The target is an ArsR family DNA-binding transcriptional regulator from Micrococcales.

Target sequence: MIWSQSGKTREIDLQVRTLAHPGRSELRLDAVLSALSDPVRRQIVSQLADVPGEQACSAFQLPVSKSTSTHHFRVLREAGVIEQHYRGTAILNSLRAADLEAQFPGLLRAVLQAAIKEASATATAARPQAGQLNAEV

Starting nanobody, numbered sequentially along the chain: QVQLAETGGGLVQPGGARTLSCAASESIPGLVAMGWYRQAPGKPRELVAEIFRPSVERYGDSLKGRFTISRDNAANTVNLQMNNLAPEDTALYYCNAETLEDDEYVDYWGQGTQVTVSS

Backbone model:
């Protein structure tokens, strides 16, 4: 039985829909490294690392189109870096940090630590230089 | 300057449990990681557990899942629940906080708290 626009049919359909994820033992290093090699995907992962719990895709302000954002989330999910599931019409994201640490000890930490420093250096370089006076002859 | 205060050490019997607590003296701007290391006499210091960013937990290899770290962000506190303690867990346990300050990583260390498991 299909209810058009009742919300009940949509809710039931979304509750039974699942998204494919590799299991912990199926995580592959090359897939994880490839997923983390992109700056936008590192931005997604860093934001998930900063707040415990789940975040909807709409909680991310990414410097790319919506369709490109969707691709980035899919790459992270299929590599096993994040977990996604439906909550109503929203997709909630969380970091699979425990799975990554179990299979690749220290990898996620090292990547995120480097990303923090990279972001800090970029912010410092963009700041106007105070007190620079070029009094040349 | 940030100061770290450890509590909860002492003497415990084998198979026993302990909770160590570490409180920061003030809010830690630029906090990257907070956690616990330990050093037994004549051995190198080793990671026990850390929370890197609020969502990433890491544990030392030798703990066999007996220890759990948790963080109370409102109190700038990390707790280490230690279960099924054995004599080999006897060590000085240090709280550590790693920060990013002026584009450099800086480590803060507590004075350490002794945990002694009777043999």
């Amino acid at each position: 039985m299909i209810w058009s626009q009742s919300g009940k049919t949509r809710e039931i359909d979304l509750q039974v829909r699942t998204l494919a994820h590799p299991g912990r033992s199926e995580l592959r290093l090359d897939a994880v490294l490839s997923a983390l090699s992109d700056p936008v995907r590192r931005q997604i992962v860093s934001q998930l690392a900063d707040v415990p719990g789940e975040q909807a895709c709409s909680a991310f302000q990414l410097p790319v189109s919506k369709s490109t954002s969707t691709h980035h989330f899919r790459v992270l999910r299929e590599a096993g870096v994040i977990e996604q599931h439906y909550r109503g019409t929203a997709i909630l994201n969380s970091l699979r940090a425990a799975d990554l640490e179990a299979q690749f000890p220290g990898l996620l930490r090292a990547v995120l630590q480097a990303a923090i420093k990279e972001a800090s250096a970029t912010a410092t370089a963009a700041r106007p230089q105070a007190g620079q006076l070029n009094a040349e002859v | 300057q940030v100061q770290l205060a450890e509590t909860g050490g002492g003497l415990v019997q084998p198979g026993g449990a302990r909770t160590l607590s570490c409180a920061a003296s003030e809010s830690i701007p630029g906090l990257v990681a907070m956690g616990w290391y330990r050093q037994a006499p004549g051995k190198p210091r080793e990671l026990v557990a850390e929370i890197f960013r609020p969502s990433v937990e890491r544990y030392g290899d030798s703990l066999k899942g007996r220890f759990t770290i948790s963080r109370d962000n409102a109190a700038n506190t990390v707790n280490l629940q230690m279960n099924n303690l054995a004599p080999e867990d006897t060590a000085l346990y240090y709280c550590n906080a790693e920060t990013l300050e002026d584009d450099e990583y800086v480590d803060y260390w507590g004075q350490g708290t002794q945990v002694t498991v009777s043999s």

All structures and outcomes here come from computer predictions of the binding interface, not from measurements.

## Round 1: E57T

What happens when the binder's Glu57, in CDR2, becomes a shorter, neutral threonine?

Prediction: The modelled interface deteriorates, so the starting sequence remains the working design. Both side chains only graze target Glu101, which does not explain the result. The cost may be indirect, as binder Val32 and Arg53 lose contact with target Ile116, and binder Pro54 with target Pro52.

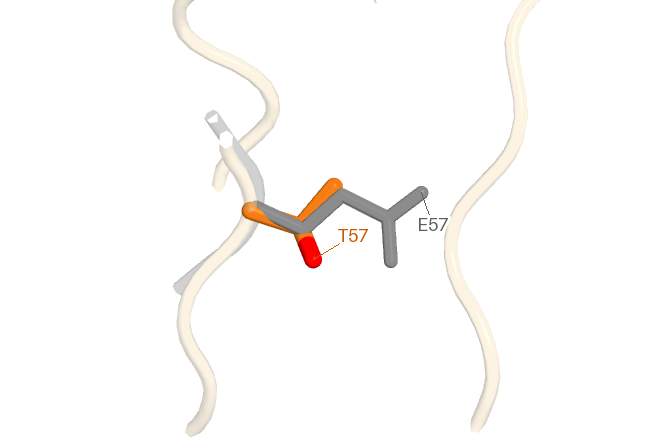
E57T, with the old binder laid onto the new pose and no target residue near enough to draw; close-ups show old side chains in gray, new ones in orange and target residues in blue. Throughout, dashed lines are the polar contacts of just the one model drawn; the description keeps to bonds found in a majority of the models.

## Round 2: Y105F

How does removing the hydroxyl from the binder's Tyr105, in CDR3, affect the design?

Prediction: Y105F is expected to strengthen binding and joins the working design. Phenylalanine gives up a hydrogen bond to the backbone of target Gln113 but still rests against Gln113 and Lys117. Binder Phe52 also gains contact with target Ile116. The ring appears to be the useful part of this side chain.

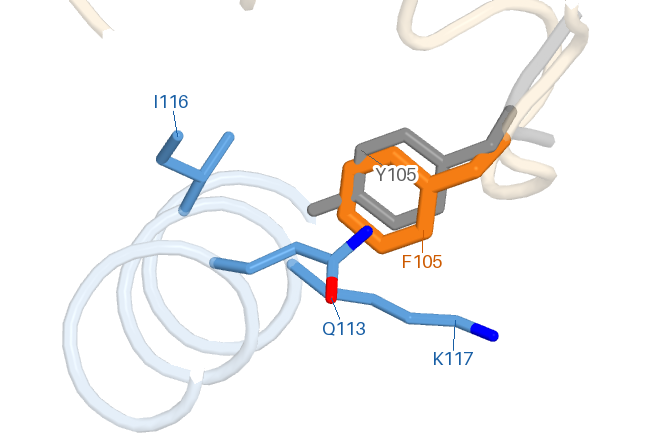
Y105F beside target Gln113, Ile116 and Lys117.

## Round 3: F52W

What if the binder's Phe52, in CDR2, grows into tryptophan?

Prediction: The modelled interface deteriorates sharply, and Phe52 stays. Its ring lies against Arg109, Leu112, Gln113 and Ile116 along a target helix. The tryptophan variant cannot be placed reliably, so its contacts are unknown, but the double ring may be too bulky for this spot.

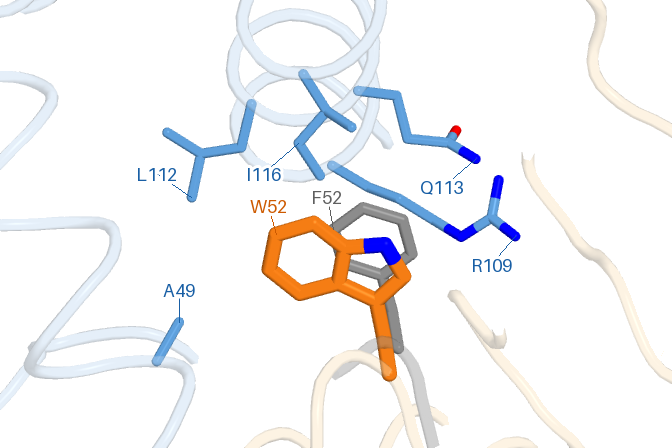
F52W with target Ala49, Arg109, Leu112, Gln113 and Ile116.

## Round 4: S55W

How does tryptophan fare in place of the binder's Ser55, also in CDR2?

Prediction: S55W is predicted to weaken binding and is dropped. Serine hydrogen-bonds to the backbone of target Leu48 and Ala49, near the end of a helix. Tryptophan trades those bonds for packing against target Asp50, Val51 and Pro52. Exposed backbone seems better served by a small polar partner.

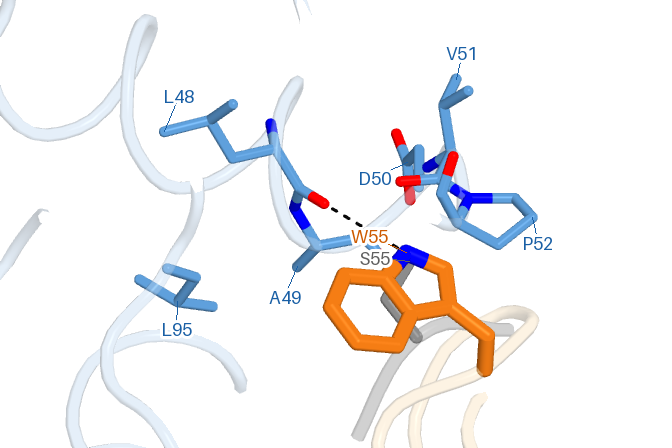
S55W, with the old binder laid onto the new pose, near target Leu48, Ala49, Asp50, Val51 and Pro52.

## Round 5: F52R

What does a positively charged arginine do in place of binder Phe52?

Prediction: Binding is predicted to weaken greatly, so the working design is unchanged. No dependable binding arrangement emerges for the variant. A flexible, charged side chain is probably a poor substitute for a nonpolar ring that covers target Leu112 and Ile116, especially beside the positive Arg109.

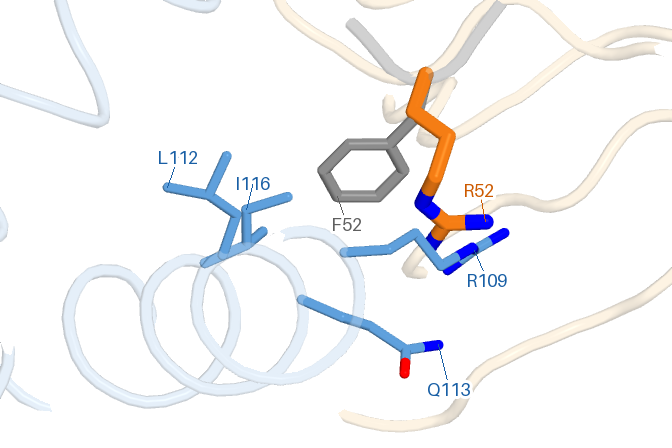
F52R laid onto the earlier design's pose, with target Arg109, Leu112, Gln113 and Ile116.

## Round 6: E104R

What follows from reversing the charge of the binder's Glu104, in CDR3?

Prediction: E104R is predicted to be tolerated, with no clear gain, and is not kept. Glutamate only brushes target Lys117, and arginine finds no lasting partner. This position seems too peripheral for its charge to matter much.

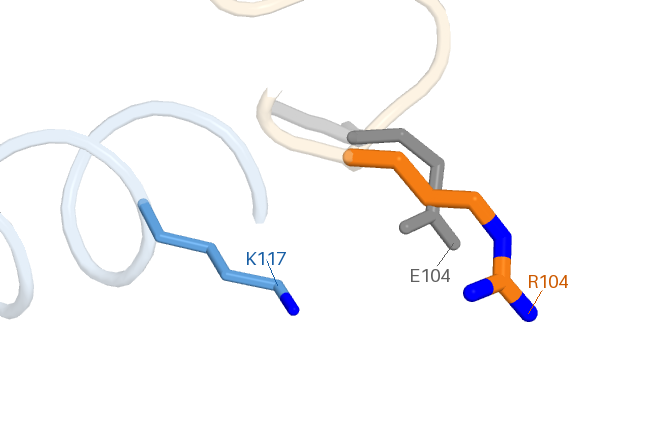
E104R near target Lys117.

## Round 7: P54R

How does the interface respond when the binder's Pro54, in CDR2, becomes arginine?

Prediction: The modelled interface improves, and P54R is carried forward. Proline touches target Asp50 and Pro52. Arginine keeps the Asp50 contact and adds a hydrogen bond between its own backbone and that of target Ala49. Proline has no backbone NH to donate, so the benefit may come from the main chain more than from the side chain.

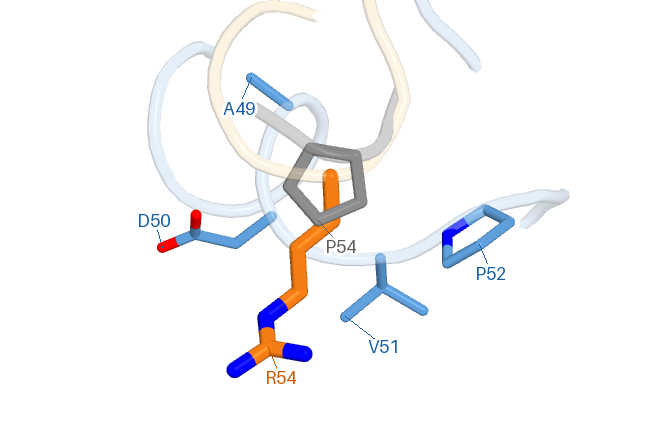
P54R with target Ala49, Asp50, Val51 and Pro52.

## Round 8: R54K

What changes if the binder's new Arg54 becomes lysine?

Prediction: Predicted binding is about the same, and Arg54 stays. Lysine makes the same backbone bond to target Ala49 and also leans on Asp50. This fits the main-chain explanation, although both residues are positive, so attraction to Asp50 may contribute too.

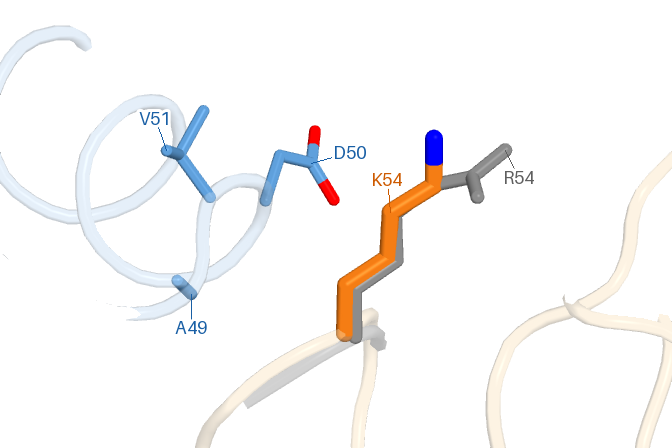
R54K with target Ala49, Asp50 and Val51.

## Round 9: F52H

How does histidine, a smaller and more polar ring, compare with binder Phe52?

Prediction: F52H is predicted to be severely damaging and is discarded. Histidine still touches target Arg109, Leu112 and Gln113, and even hydrogen-bonds to Gln113, but it loses Ile116 and the binder shifts. Together with tryptophan and arginine, this suggests that the site needs both the size and the nonpolar face of phenylalanine.

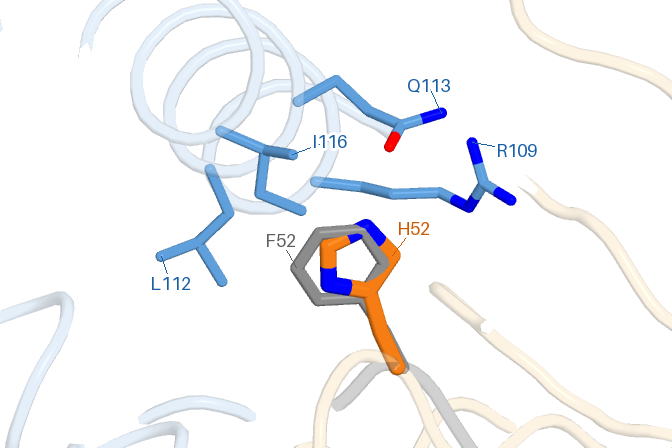
F52H against target Arg109, Leu112, Gln113 and Ile116.

## Round 10: F105P

What is the effect of proline in place of the binder's Phe105?

Prediction: The modelled interface deteriorates markedly, so Phe105 is retained. Packing against target Gln113 and Lys117 disappears, and binder Arg58 loses both its salt bridge to target Glu101 and its packing against Arg109. The missing ring is a likely cause, though proline may also distort CDR3.

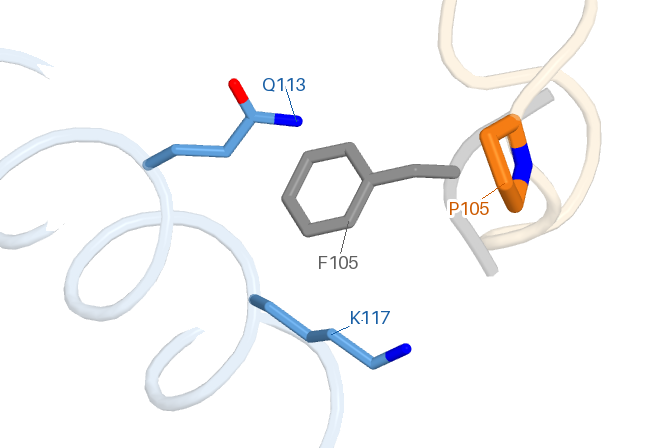
F105P beside target Gln113 and Lys117.

## Round 11: R58F

What happens when the binder's Arg58, in CDR2, becomes phenylalanine?

Prediction: R58F is predicted to be advantageous and enters the working design. Arginine forms a salt bridge with target Glu101 but sits close to the like charge of target Arg109. Phenylalanine packs against both and also reaches Leu108. Less repulsion and more nonpolar contact plausibly outweigh losing the salt bridge and a hydrogen bond from binder Asp103 to target Ser120.

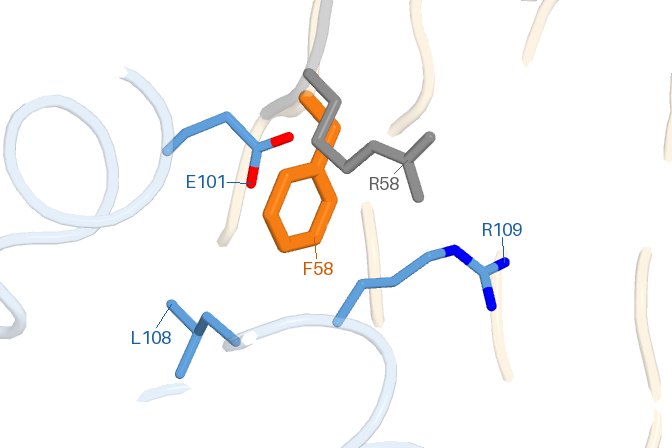
R58F with target Glu101, Leu108 and Arg109.

## Round 12: D103N

What comes of turning the binder's Asp103, in CDR3, into neutral asparagine?

Prediction: The modelled interface holds steady, and the mutation is not adopted. Aspartate makes only glancing contact with target Lys117 and Ala121, while asparagine hydrogen-bonds to the Ala121 backbone. At the rim of an interface, where water competes, such a bond may add little.

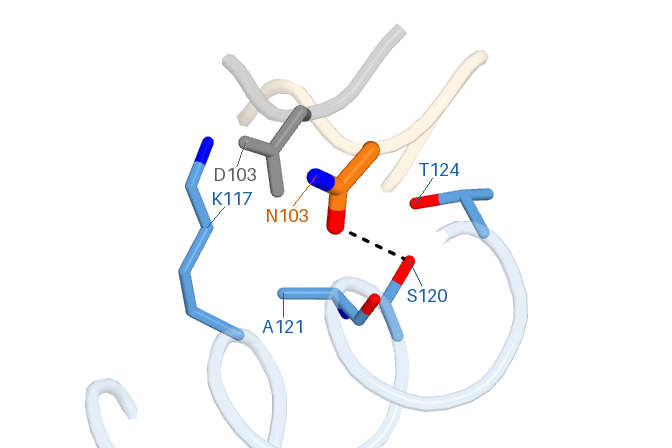
D103N near target Lys117, Ser120, Ala121 and Thr124.

## Round 13: R53G

What if the binder's Arg53, in CDR2, loses its side chain altogether?

Prediction: R53G is predicted to be tolerated but no better, so Arg53 remains. Arginine lies against target Ala49, Asp50 and Ile116 and forms a salt bridge with Asp50, whereas glycine hardly reaches Ala49 and Asp50. The contacts do not explain why so much can go at so little cost.

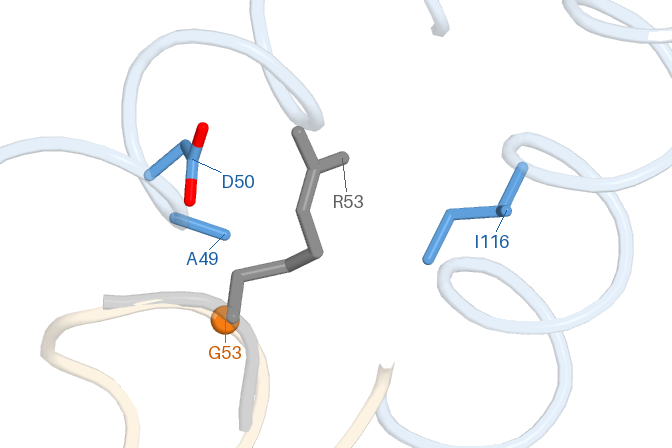
R53G with target Ala49, Asp50 and Ile116.

## Round 14: L100I

How does isoleucine compare with the binder's Leu100, in CDR3?

Prediction: Computed binding is essentially unchanged, and the working design keeps leucine. Both isomers touch target Ile116, and isoleucine extends to Lys117 and Ser120. Binder Asp103 gains hydrogen bonds to target Ser120 and Thr124, and binder Glu104 a salt bridge to target Lys117. Again, extra contacts at this edge seem to count for little.

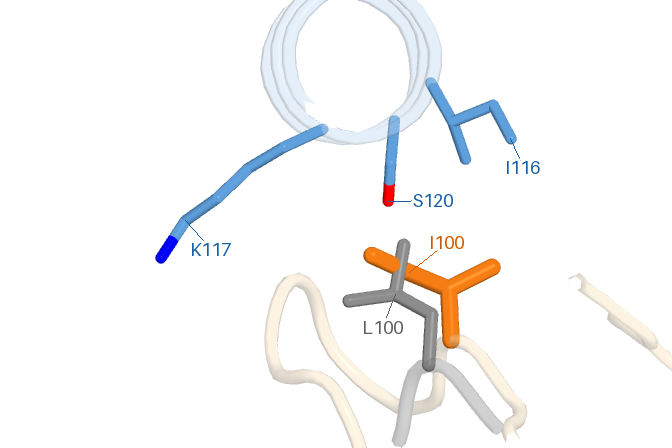
L100I beside target Ile116, Lys117 and Ser120.

## Round 15: E50W

What does tryptophan do in place of the binder's Glu50, in CDR2?

Prediction: E50W is predicted to weaken binding drastically and is rejected. Glutamate forms a salt bridge with target Arg109, whereas tryptophan merely rests against it. Binder Tyr37 gains a hydrogen bond to that arginine, but binder Phe52 loses contact with it, and binder Arg54 loses its backbone bond to target Ala49. Both the lost charge pair and the added bulk probably contribute.

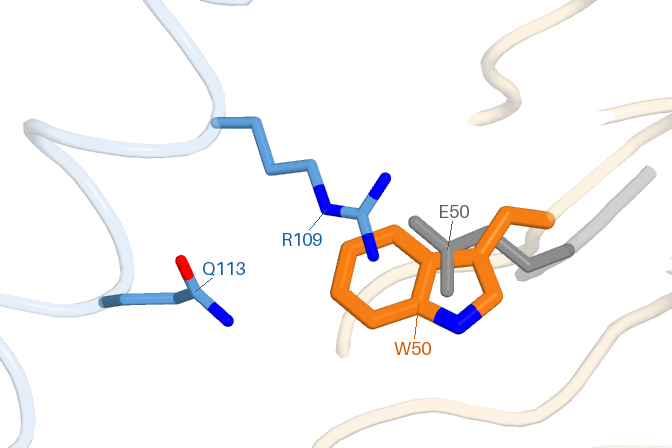
E50W with target Arg109 and Gln113.

## The final design

The best design carries Y105F/P54R/R58F. Its interface is confidently modelled, and it is predicted to bind far better than the starting nanobody.

Final sequence: QVQLAETGGGLVQPGGARTLSCAASESIPGLVAMGWYRQAPGKPRELVAEIFRRSVEFYGDSLKGRFTISRDNAANTVNLQMNNLAPEDTALYYCNAETLEDDEFVDYWGQGTQVTVSS

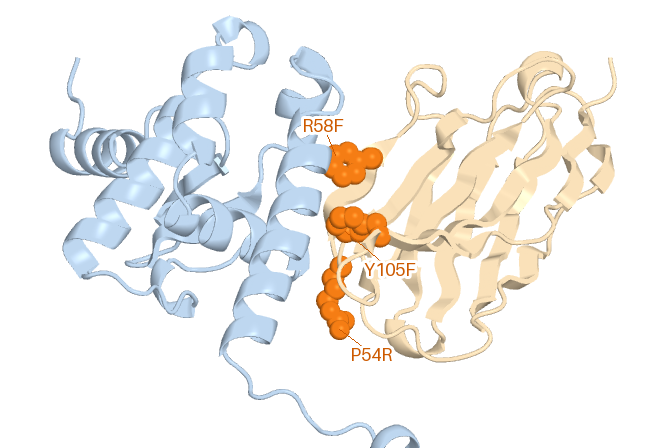
The whole final complex, with the target in pale blue, the binder in pale orange and the Y105F/P54R/R58F side chains as orange spheres.

## What this target wants

The predictions favor a binder that lays nonpolar rings along the target helix from Leu108 to Lys117. Binder position 52 is the strictest, with phenylalanine far ahead of all three alternatives tried. Phenylalanine is also preferred to arginine at 58, and to tyrosine or proline at 105.

They also favor two polar anchors. One is negative charge facing target Arg109, supplied by binder Glu50 and the untested Glu98. The other is hydrogen bonding to the target backbone around Ala49, from a small polar serine at binder position 55 and from the backbone of arginine or lysine at 54.

Binder positions 53, 100, 103 and 104 each tolerate the mutation tried, and extra contacts near target Ser120 bring no predicted gain. The models argue against bulky tryptophan at binder positions 50, 52 and 55, polar or charged residues at 52, proline at 54 or 105, threonine at 57, and positive charge next to target Arg109.